# A minibinder against an Amycolatopsis acyl carrier protein

The most distinctive residue of the site was the serine of an Asp-Ser-Ile motif, the position at which acyl carrier proteins typically bear their phosphopantetheine arm. The target was an acyl carrier protein from Amycolatopsis, and the binder was a 94-residue minibinder. No experiments stand behind the structures or binding outcomes described here; all were computed.

Target sequence: MNTELPKLATVLSTWSDVEPEEIKEDDTLDDLDVDSISRLELTLALRKTFNVEIDEEEIFRAKTVADLLCMIETGKQGAASRE

Starting binder: SMLLRTVLVGDSFLVTIIVEEEKDGKHYLLRIIIYDLSNNGKEIFYEELRIKKGKRKIIENAETLFKRALKFAKFLVELYKNGKDLSVYPQNYQ

Predicted starting complex, target first:
């Protein structure tokens, strides 16, 4: 179980009608109504919420909630390694 | 009903955004089209999105959808000016 899932689900609930506690790692962003225009907004929200570096281009390649979790984890590691 | 706006972005990009209410009364059809005037008006981006009206947590109407779409189009113009390939951004990914 990824400990960041509840926090990510809360962020995703801004755009999705799915309740945060019902959002699963294998859910697709399309099924959650996170469209192309929302993905740009999502990038900004994830950077602020998780204090991570996320490339806008990466968010558009993500397909599932699990993909976003991977991006968040990578973004934390990338920020740490820049020090 | 239909909202159609064309906005000049930067010095040389025309962004056309069309928000059309579908006959079911439950969705908008959103079209985003970007033209590069400095390259003979070449169409550099096209996307159609089907957007639910009035999500539970976001009040969506034609005007708010237009404003959000324009912000996305401006982001794409900046990527294009930096040499990025826009083909990966439509929802209809290959």
């Amino acid at each position: 179980m990824n400990t960041e899932l509840p926090k990510l689900a809360t962020v995703l609930s801004t755009w999705s009608d799915v309740e945060p506690e019902e959002i699963k790692e294998d859910d697709t962003l399309d099924d959650l109504d996170v469209d192309s225009i929302s993905r740009l907004e999502l990038t900004l929200a994830l950077r602020k919420t998780f204090n991570v570096e996320i490339d806008e281009e990466e968010i558009f390649r993500a397909k599932t909630v699990a993909d976003l979790l991977c991006m968040i984890e990578t973004g934390k590691q990338g920020a740490a390694s820049r020090e | 009903s239909m909202l159609l706006r064309t906005v000049l972005v930067g010095d040389s990009f025309l962004v056309t955004i069309i928000v059309e209410e579908e006959k079911d009364g439950k969705h908008y059809l959103l079209r985003i089209i970007i033209y590069d005037l400095s390259n003979n008006g070449k169409e550099i981006f096209y996307e159609e999105l089907r957007i639910k009206k009035g999500k539970r947590k976001i009040i969506e109407n034609a005007e708010t959808l237009f404003k959000r779409a324009l912000k996305f189009a401006k982001f794409l113009v900046e990527l294009y000016k930096n040499g990025k390939d826009l083909s990966v951004y439509p929802q209809n990914y290959q």

At the start, strands, loops and a helix of the binder met the target around that serine, Ser36, where hydrophobic Ile37, Leu40 and Phe60 lay among acidic residues. Each mutant was built on the best design so far, called the parent sequence, and compared with it. Residues below belong to the binder unless assigned to the target.

## 1. Phe75Leu/Val88Pro/Tyr89Glu/Tyr93Glu

Phe75, on the helix, rested against target Leu40, Glu56 and Phe60. Among the loop residues, Tyr89 lay on target Phe60, Val88 grazed it, and Tyr93 had no lasting contact.

On this prediction, the swaps would make binding much weaker, so they were dropped. The binder shifted, Leu75 reached only target Glu56, Pro88 still grazed target Phe60, and neither glutamate engaged. Leu76 moved onto target Phe60, but losing aromatic cover while adding negative charge near an acidic target probably cost more.

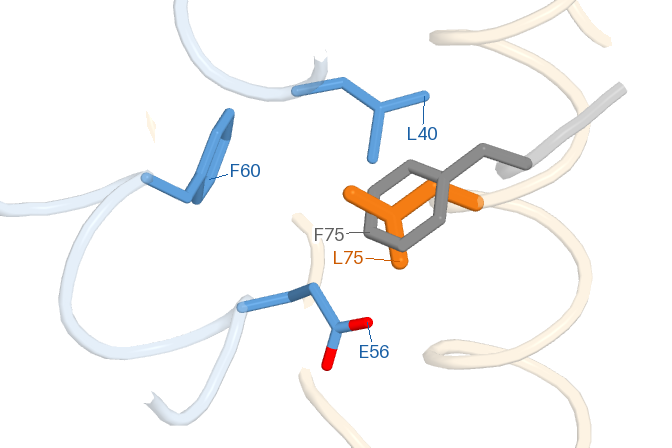
Phe75Leu is shown with target Leu40, Glu56 and Phe60, with the old side chain gray, the new one orange and target residues blue. Dashes in these pictures mark polar contacts in a single prediction; the text counts only contacts that most of the models share.

## 2. Leu30Ala/Tyr89Phe

Leu30, on a strand, leaned on target Ile37, while Tyr89 covered target Phe60.

The modelled variant would presumably bind far more weakly than the parent sequence, which stayed. Ala30 lost contact and Phe89 moved to target Glu57 as the binder repositioned. Ile32 and Leu49 closed on target Ile37, but Arg68 left it. Either the smaller side chain or the missing hydroxyl could have unsettled the fit.

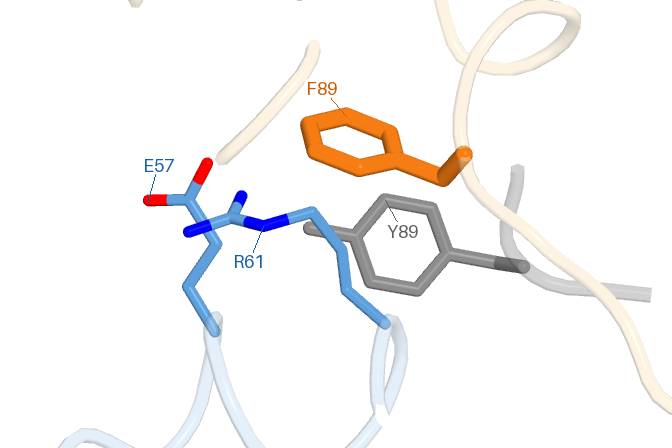
Tyr89Phe is shown with target Glu57 and Arg61, the old binder laid onto the new pose.

## 3. Phe72Met/Gln91Tyr

Phe72, on the helix, spanned target Ser36, Ile37 and Phe60. Gln91, in a loop, sat against target Asp35.

According to the structural model, this pair decreased binding, and it was not kept. Met72 held the same partners, while Tyr91 lay against target Ser36 and Arg39. Flexible methionine may have filled the hydrophobic patch less well than a flat ring, though the tyrosine could equally have been responsible.

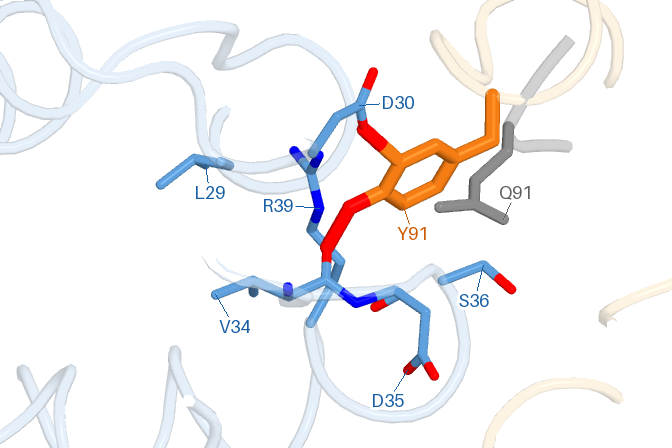
Gln91Tyr is shown with target Leu29, Asp30, Val34, Asp35, Ser36 and Arg39.

## 4. Leu49Pro/Ile51Leu/Arg68Met/Leu79Asn

Strand residues Leu49 and Ile51 flanked target Asp35. Arg68, on the helix, lay along target Ile37, hydrogen-bonded to target Ser38 and formed a salt bridge with target Glu41. Leu79 only brushed target Glu57.

Adding these swaps was expected to make binding much weaker, and they were discarded. No reliable bound arrangement emerged. Proline lacks the backbone NH used in strand pairing, and methionine cannot reproduce arginine's polar bonds, so both were plausible causes.

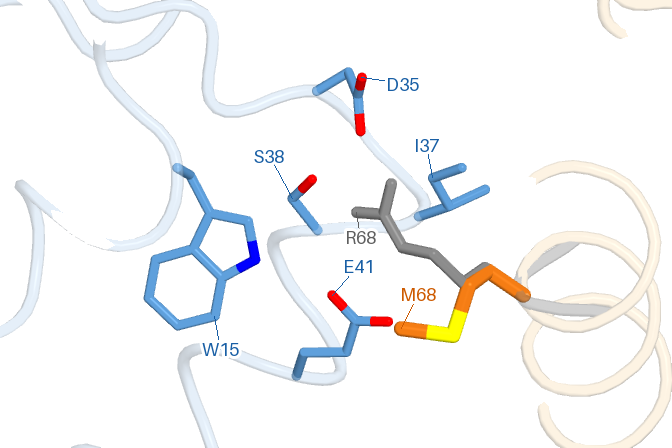
Arg68Met is shown on the earlier design's pose with target Trp15, Asp35, Ile37, Ser38 and Glu41.

## 5. Asn40Lys/Tyr46Phe

Neither Asn40, in a loop, nor Tyr46, on a strand, touched the target consistently.

Against the parent sequence, this mutant was predicted to bind more strongly, and it became the new parent. Both positions stayed out of contact, but a binder loop rearranged. Lys55 left the backbone of target Asp33 for target Asp17, and Arg56 traded its salt bridge with target Glu19 for one with target Asp35 and settled against target Trp15. Any effect of the swaps was apparently indirect.

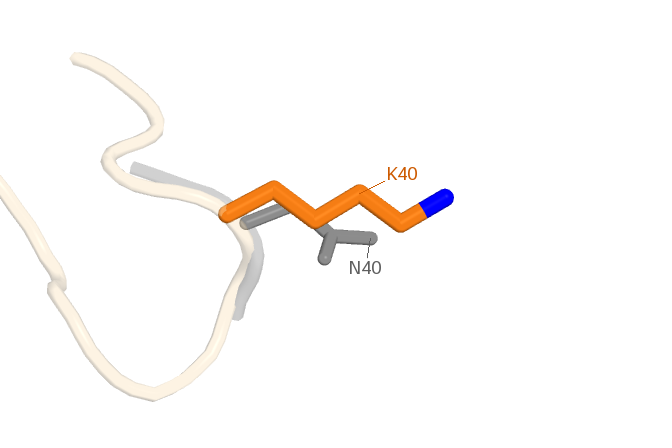
Asn40Lys is shown alone, with no target residue near enough to draw.

## 6. Lys55Tyr/Lys57Gln

In that loop, Lys55 lay against target Asp17, and Lys57 skimmed target Ser13, Thr14, Ser16 and Glu19.

On this prediction, the pair would weaken binding greatly, so it was set aside. Tyr55 hardly reached target Asp17, Gln57 just grazed target Thr14, and Arg56 lost its salt bridge with target Asp35. Removing positive charge from a loop facing acidic residues was the likely problem.

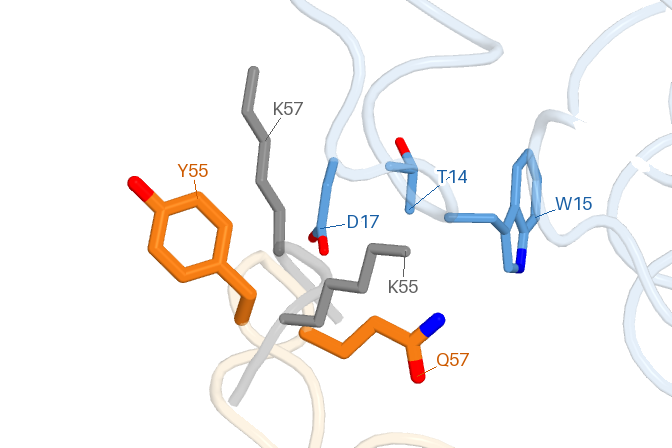
Lys55Tyr and Lys57Gln are shown with target Thr14, Trp15 and Asp17, the old binder laid onto the new pose.

## 7. Leu49Glu/Arg56Met/Phe75Tyr/Leu79Tyr

Leu49 touched target Asp35 and Ile37. Arg56 lay on target Trp15, paired with target Asp35 and hydrogen-bonded to target Ser38 and the Asp33 backbone. Phe75 met target Leu40, Glu56 and Phe60, and Leu79 met target Glu57.

This variant would presumably show far weaker binding, by the model's account, and it was abandoned. It could not be placed on the target with confidence. Putting a carboxylate near target Asp35 while removing that residue's arginine partner was probably unfavorable, though the tyrosines may also have contributed.

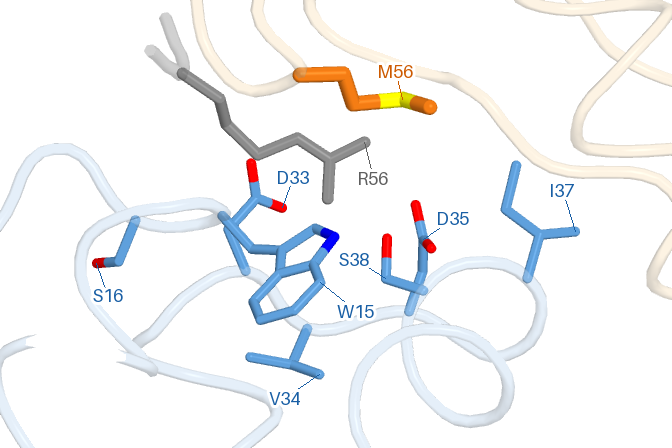
Arg56Met is shown on the earlier design's pose with target Trp15, Ser16, Asp33, Val34, Asp35, Ile37 and Ser38.

## 8. Leu30Met/Phe72Asn

Leu30 and Phe72 both pressed on target Ile37, and Phe72 also reached target Ser36 and Phe60.

According to the structural model, these swaps sharply decreased binding, and the parent sequence stood. Both new residues touched target Ile37, and Asn72 hydrogen-bonded to its backbone, but position 72 no longer reached target Ser36 or Phe60. Glu60 also came close to the like charge of target Asp35. A small polar side chain probably left the hydrophobic patch poorly covered.

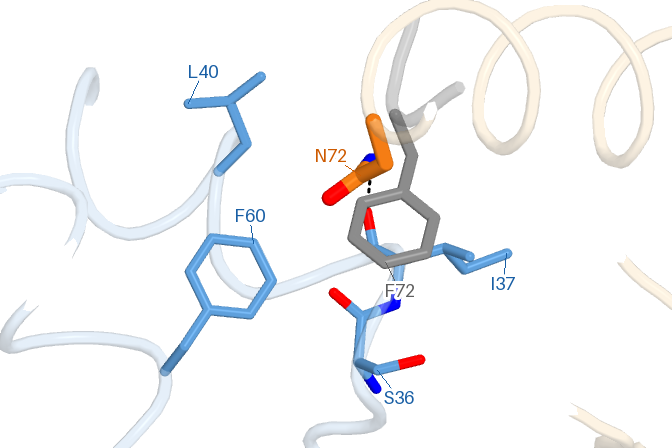
Phe72Asn is shown with target Ser36, Ile37, Leu40 and Phe60.

## 9. Ile32Phe/Lys57Leu/Arg68His/Ala69Gln

Ile32 and Ala69 lightly touched target Ile37, and Lys57 skimmed the target around Thr14. Arg68 engaged target Ile37, Ser38 and Glu41.

Adding this set was expected to loosen binding considerably, and it was not retained. The binder moved: His68 lay against target Arg39, Leu40 and Phe60 and hydrogen-bonded to target Glu56 and the backbone of Ser36 and Leu40. Gln69 bonded to target Ser36, while Phe32 and Leu57 made only glancing contact. Phe72 left target Ile37, suggesting that the new bonds came at the expense of the central fit.

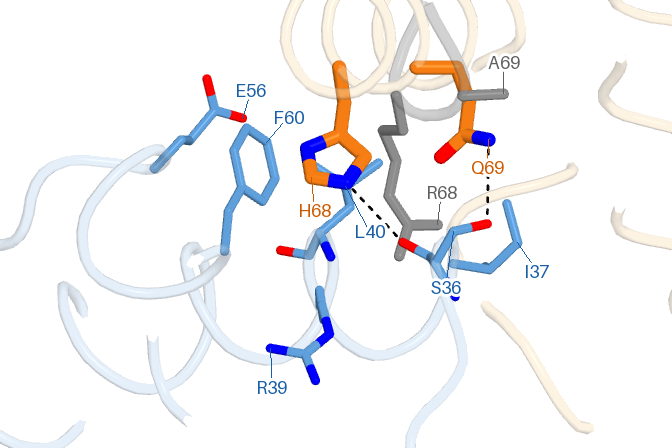
Arg68His and Ala69Gln are shown with target Ser36, Ile37, Arg39, Leu40, Glu56 and Phe60, the old binder laid onto the new pose.

## 10. Lys55Arg/Pro90Ala

Lys55 rested on target Asp17, and Pro90, in a loop, had no regular partner.

Compared with the parent sequence, predicted binding was stronger, and both swaps were carried forward. Arg55 hydrogen-bonded to the backbone of target Asp33, while Ala90 stayed out of contact. Ile32 settled on target Ile37 and Lys52 paired with target Asp33, although Arg56 lost its packing on target Trp15 and its salt bridge with target Asp35. These mixed changes did not reveal which swap helped.

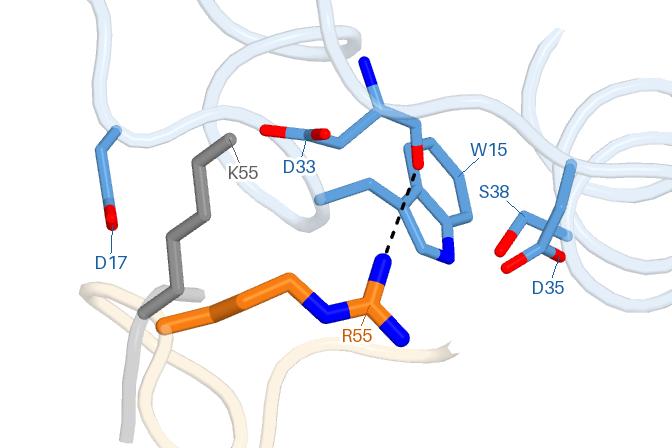
Lys55Arg is shown with target Trp15, Asp17, Asp33, Asp35 and Ser38.

## 11. Lys40Asn/Arg55Lys

These swaps restored starting residues. Lys40 had no stable contact, and Arg55 bonded to the backbone of target Asp33.

On this prediction, the reversions would leave binding about the same, so the parent sequence was unchanged. Asn40 made no lasting contact, while Lys55 kept the backbone bond and added a salt bridge with target Asp35. Either basic residue seemed acceptable at 55, hinting that Phe46 and Ala90 had mattered in the earlier gains.

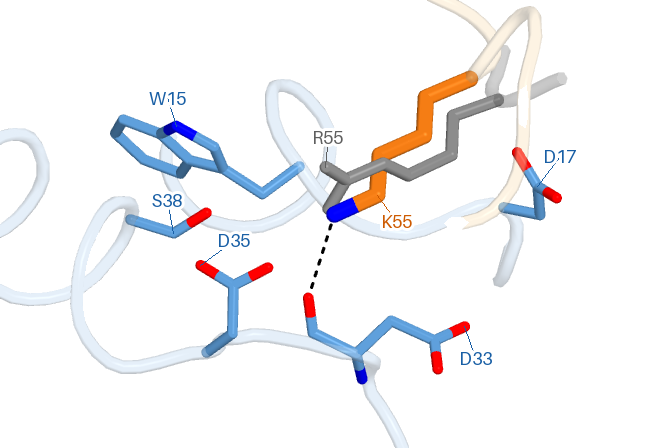
Arg55Lys is shown with target Trp15, Asp17, Asp33, Asp35 and Ser38.

## 12. Glu47Pro/Lys57Gln

Glu47, on a strand, hydrogen-bonded to target Ser36. Lys57 bonded to target Ser13 and lay against both it and target Thr14.

The modelled variant would presumably bind less well than the parent sequence, and it was dropped. Gln57 preserved the lysine's contacts, but Pro47 had none. Ile32 and Leu49 slipped off target Ile37, and Phe75 off target Phe60. Proline may have distorted the sheet besides removing the serine bond, and the lost charge at 57 may have added to the cost.

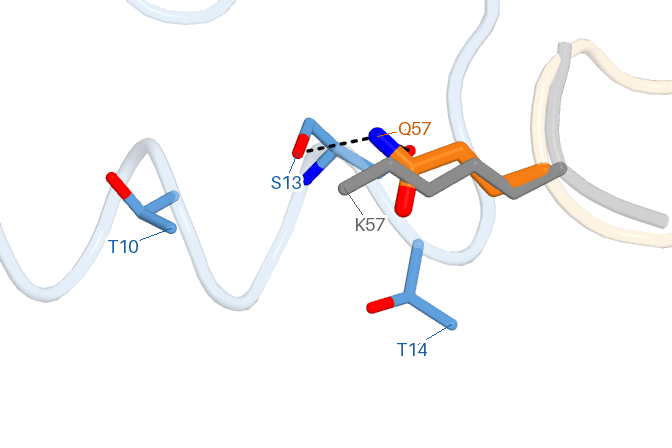
Lys57Gln is shown with target Thr10, Ser13 and Thr14.

## 13. Phe72Leu/Val88Ala

Phe72 covered target Ser36, Ile37, Leu40 and Phe60. Val88 sat against target Glu57 and Arg61.

According to the structural model, the pair reduced binding, and neither swap was kept. Leu72 no longer reached target Leu40, and Ala88 lost contact. A new salt bridge from Lys84 to target Glu57 did not compensate. Both replacements were smaller, so reduced surface coverage was the likely reason.

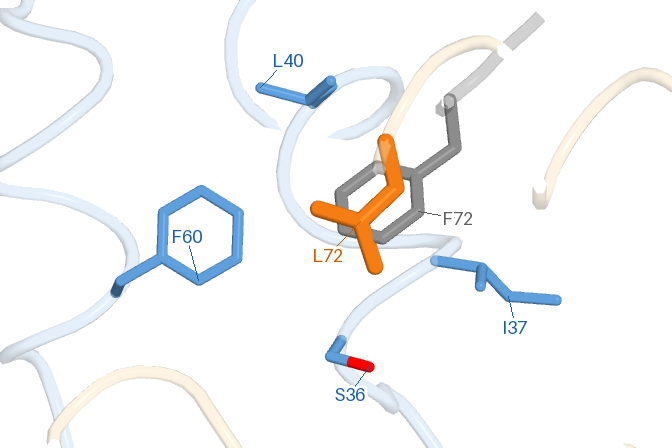
Phe72Leu is shown with target Ser36, Ile37, Leu40 and Phe60.

## 14. Glu47Arg/Ile51Phe

Glu47 hydrogen-bonded to target Ser36, and Ile51, on the same strand, just reached target Asp35.

Adding these swaps was expected to make binding far weaker, and they were rejected. Arg47 still bonded to the serine and Phe51 lay against the aspartate. However, Leu30 and Ile32 lost target Ile37, and Lys52 lost its salt bridge with target Asp33. The bulkier pair may have held the sheet away, with phenylalanine offering the carboxylate no polar partner.

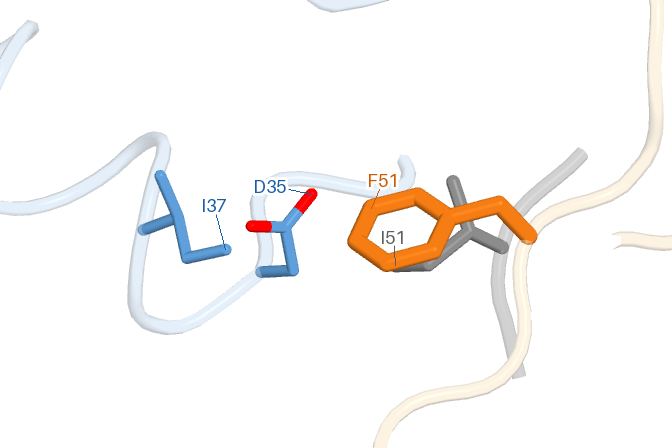
Ile51Phe is shown with target Asp35 and Ile37.

## 15. Ile51Tyr/Ile58Val/Lys71Val/Phe75Arg

Ile51 brushed target Asp35, and Ile58, in a loop, rested on target Trp15. On the helix, Lys71 grazed target Leu40, while Phe75 met target Leu40, Glu56 and Phe60.

Set against the parent sequence, this mutant was predicted to bind more strongly, and it replaced the parent. Tyr51 lay against target Asp35 and hydrogen-bonded to it. Arg75 stayed on target Leu40 and formed a salt bridge with target Glu56. The valines kept their predecessors' contacts, and Arg56 gained a bond to the backbone of target Trp15. Giving the carboxylates polar partners plausibly helped, though no swap was tested alone.

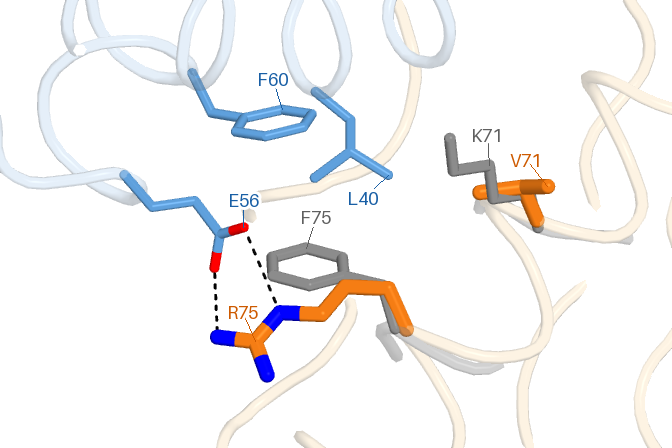
Phe75Arg and Lys71Val are shown with target Leu40, Glu56 and Phe60.

## 16. Leu30Phe/Lys84Gln

Leu30 now only grazed target Ile37, and Lys84, in a loop, was marginally in touch with target Glu57.

On this prediction, the pair would make binding weaker, so it was left out. Phe30 reached target Ile37, but Leu49 lost it, and Arg56 lost its hold on target Ser16 and the Trp15 backbone. Gln84 had no partner. The ring may have crowded its neighbors, and removing a positive charge may also have hurt.

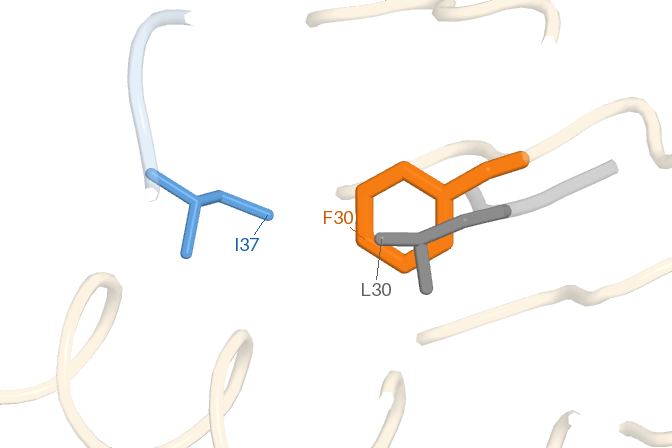
Leu30Phe is shown with target Ile37.

## The final design

The best design was mutant 15, which carried Asn40Lys/Tyr46Phe/Ile51Tyr/Lys55Arg/Ile58Val/Lys71Val/Phe75Arg/Pro90Ala. It was predicted to bind far better than the start, with a confidently modelled interface.

Final binder: SMLLRTVLVGDSFLVTIIVEEEKDGKHYLLRIIIYDLSNKGKEIFFEELRYKKGRRKVIENAETLFKRALVFAKRLVELYKNGKDLSVYAQNYQ

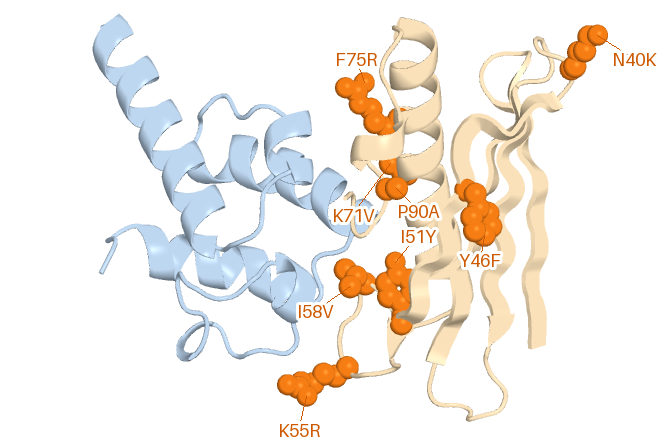
The final complex is shown with the target pale blue, the binder pale orange and side chains that differ from the start as orange spheres.

## What this target wants from a binder

The predictions favored a hydrophobic center with polar partners around it, although swaps always came in groups and single-position preferences remained inferences. Phe72 covered target Ser36, Ile37, Leu40 and Phe60, and every mutant replacing it fared worse. Aliphatic Ile32 and Leu49 enclosed target Ile37, while Tyr89 and Val88 covered the target's Phe60 and Glu57 region, and Val58 met target Trp15.

Around that center, the models favored long basic side chains and hydrogen-bond donors facing the acids. Arg68 paired with target Glu41, Arg75 with target Glu56, Arg56 with target Asp17 and Asp33, and Arg55 with target Glu19, though lysine also seemed to serve at 55. Tyr51 bonded to target Asp35, Gln91 to target Asp30, and Glu47 to target Ser36.

The predictions went against mutants that put proline in the contacting strand, shrank the side chain at 72, replaced Leu30, removed positive charge from positions 55 to 57 or 68, or added acids near the target's own.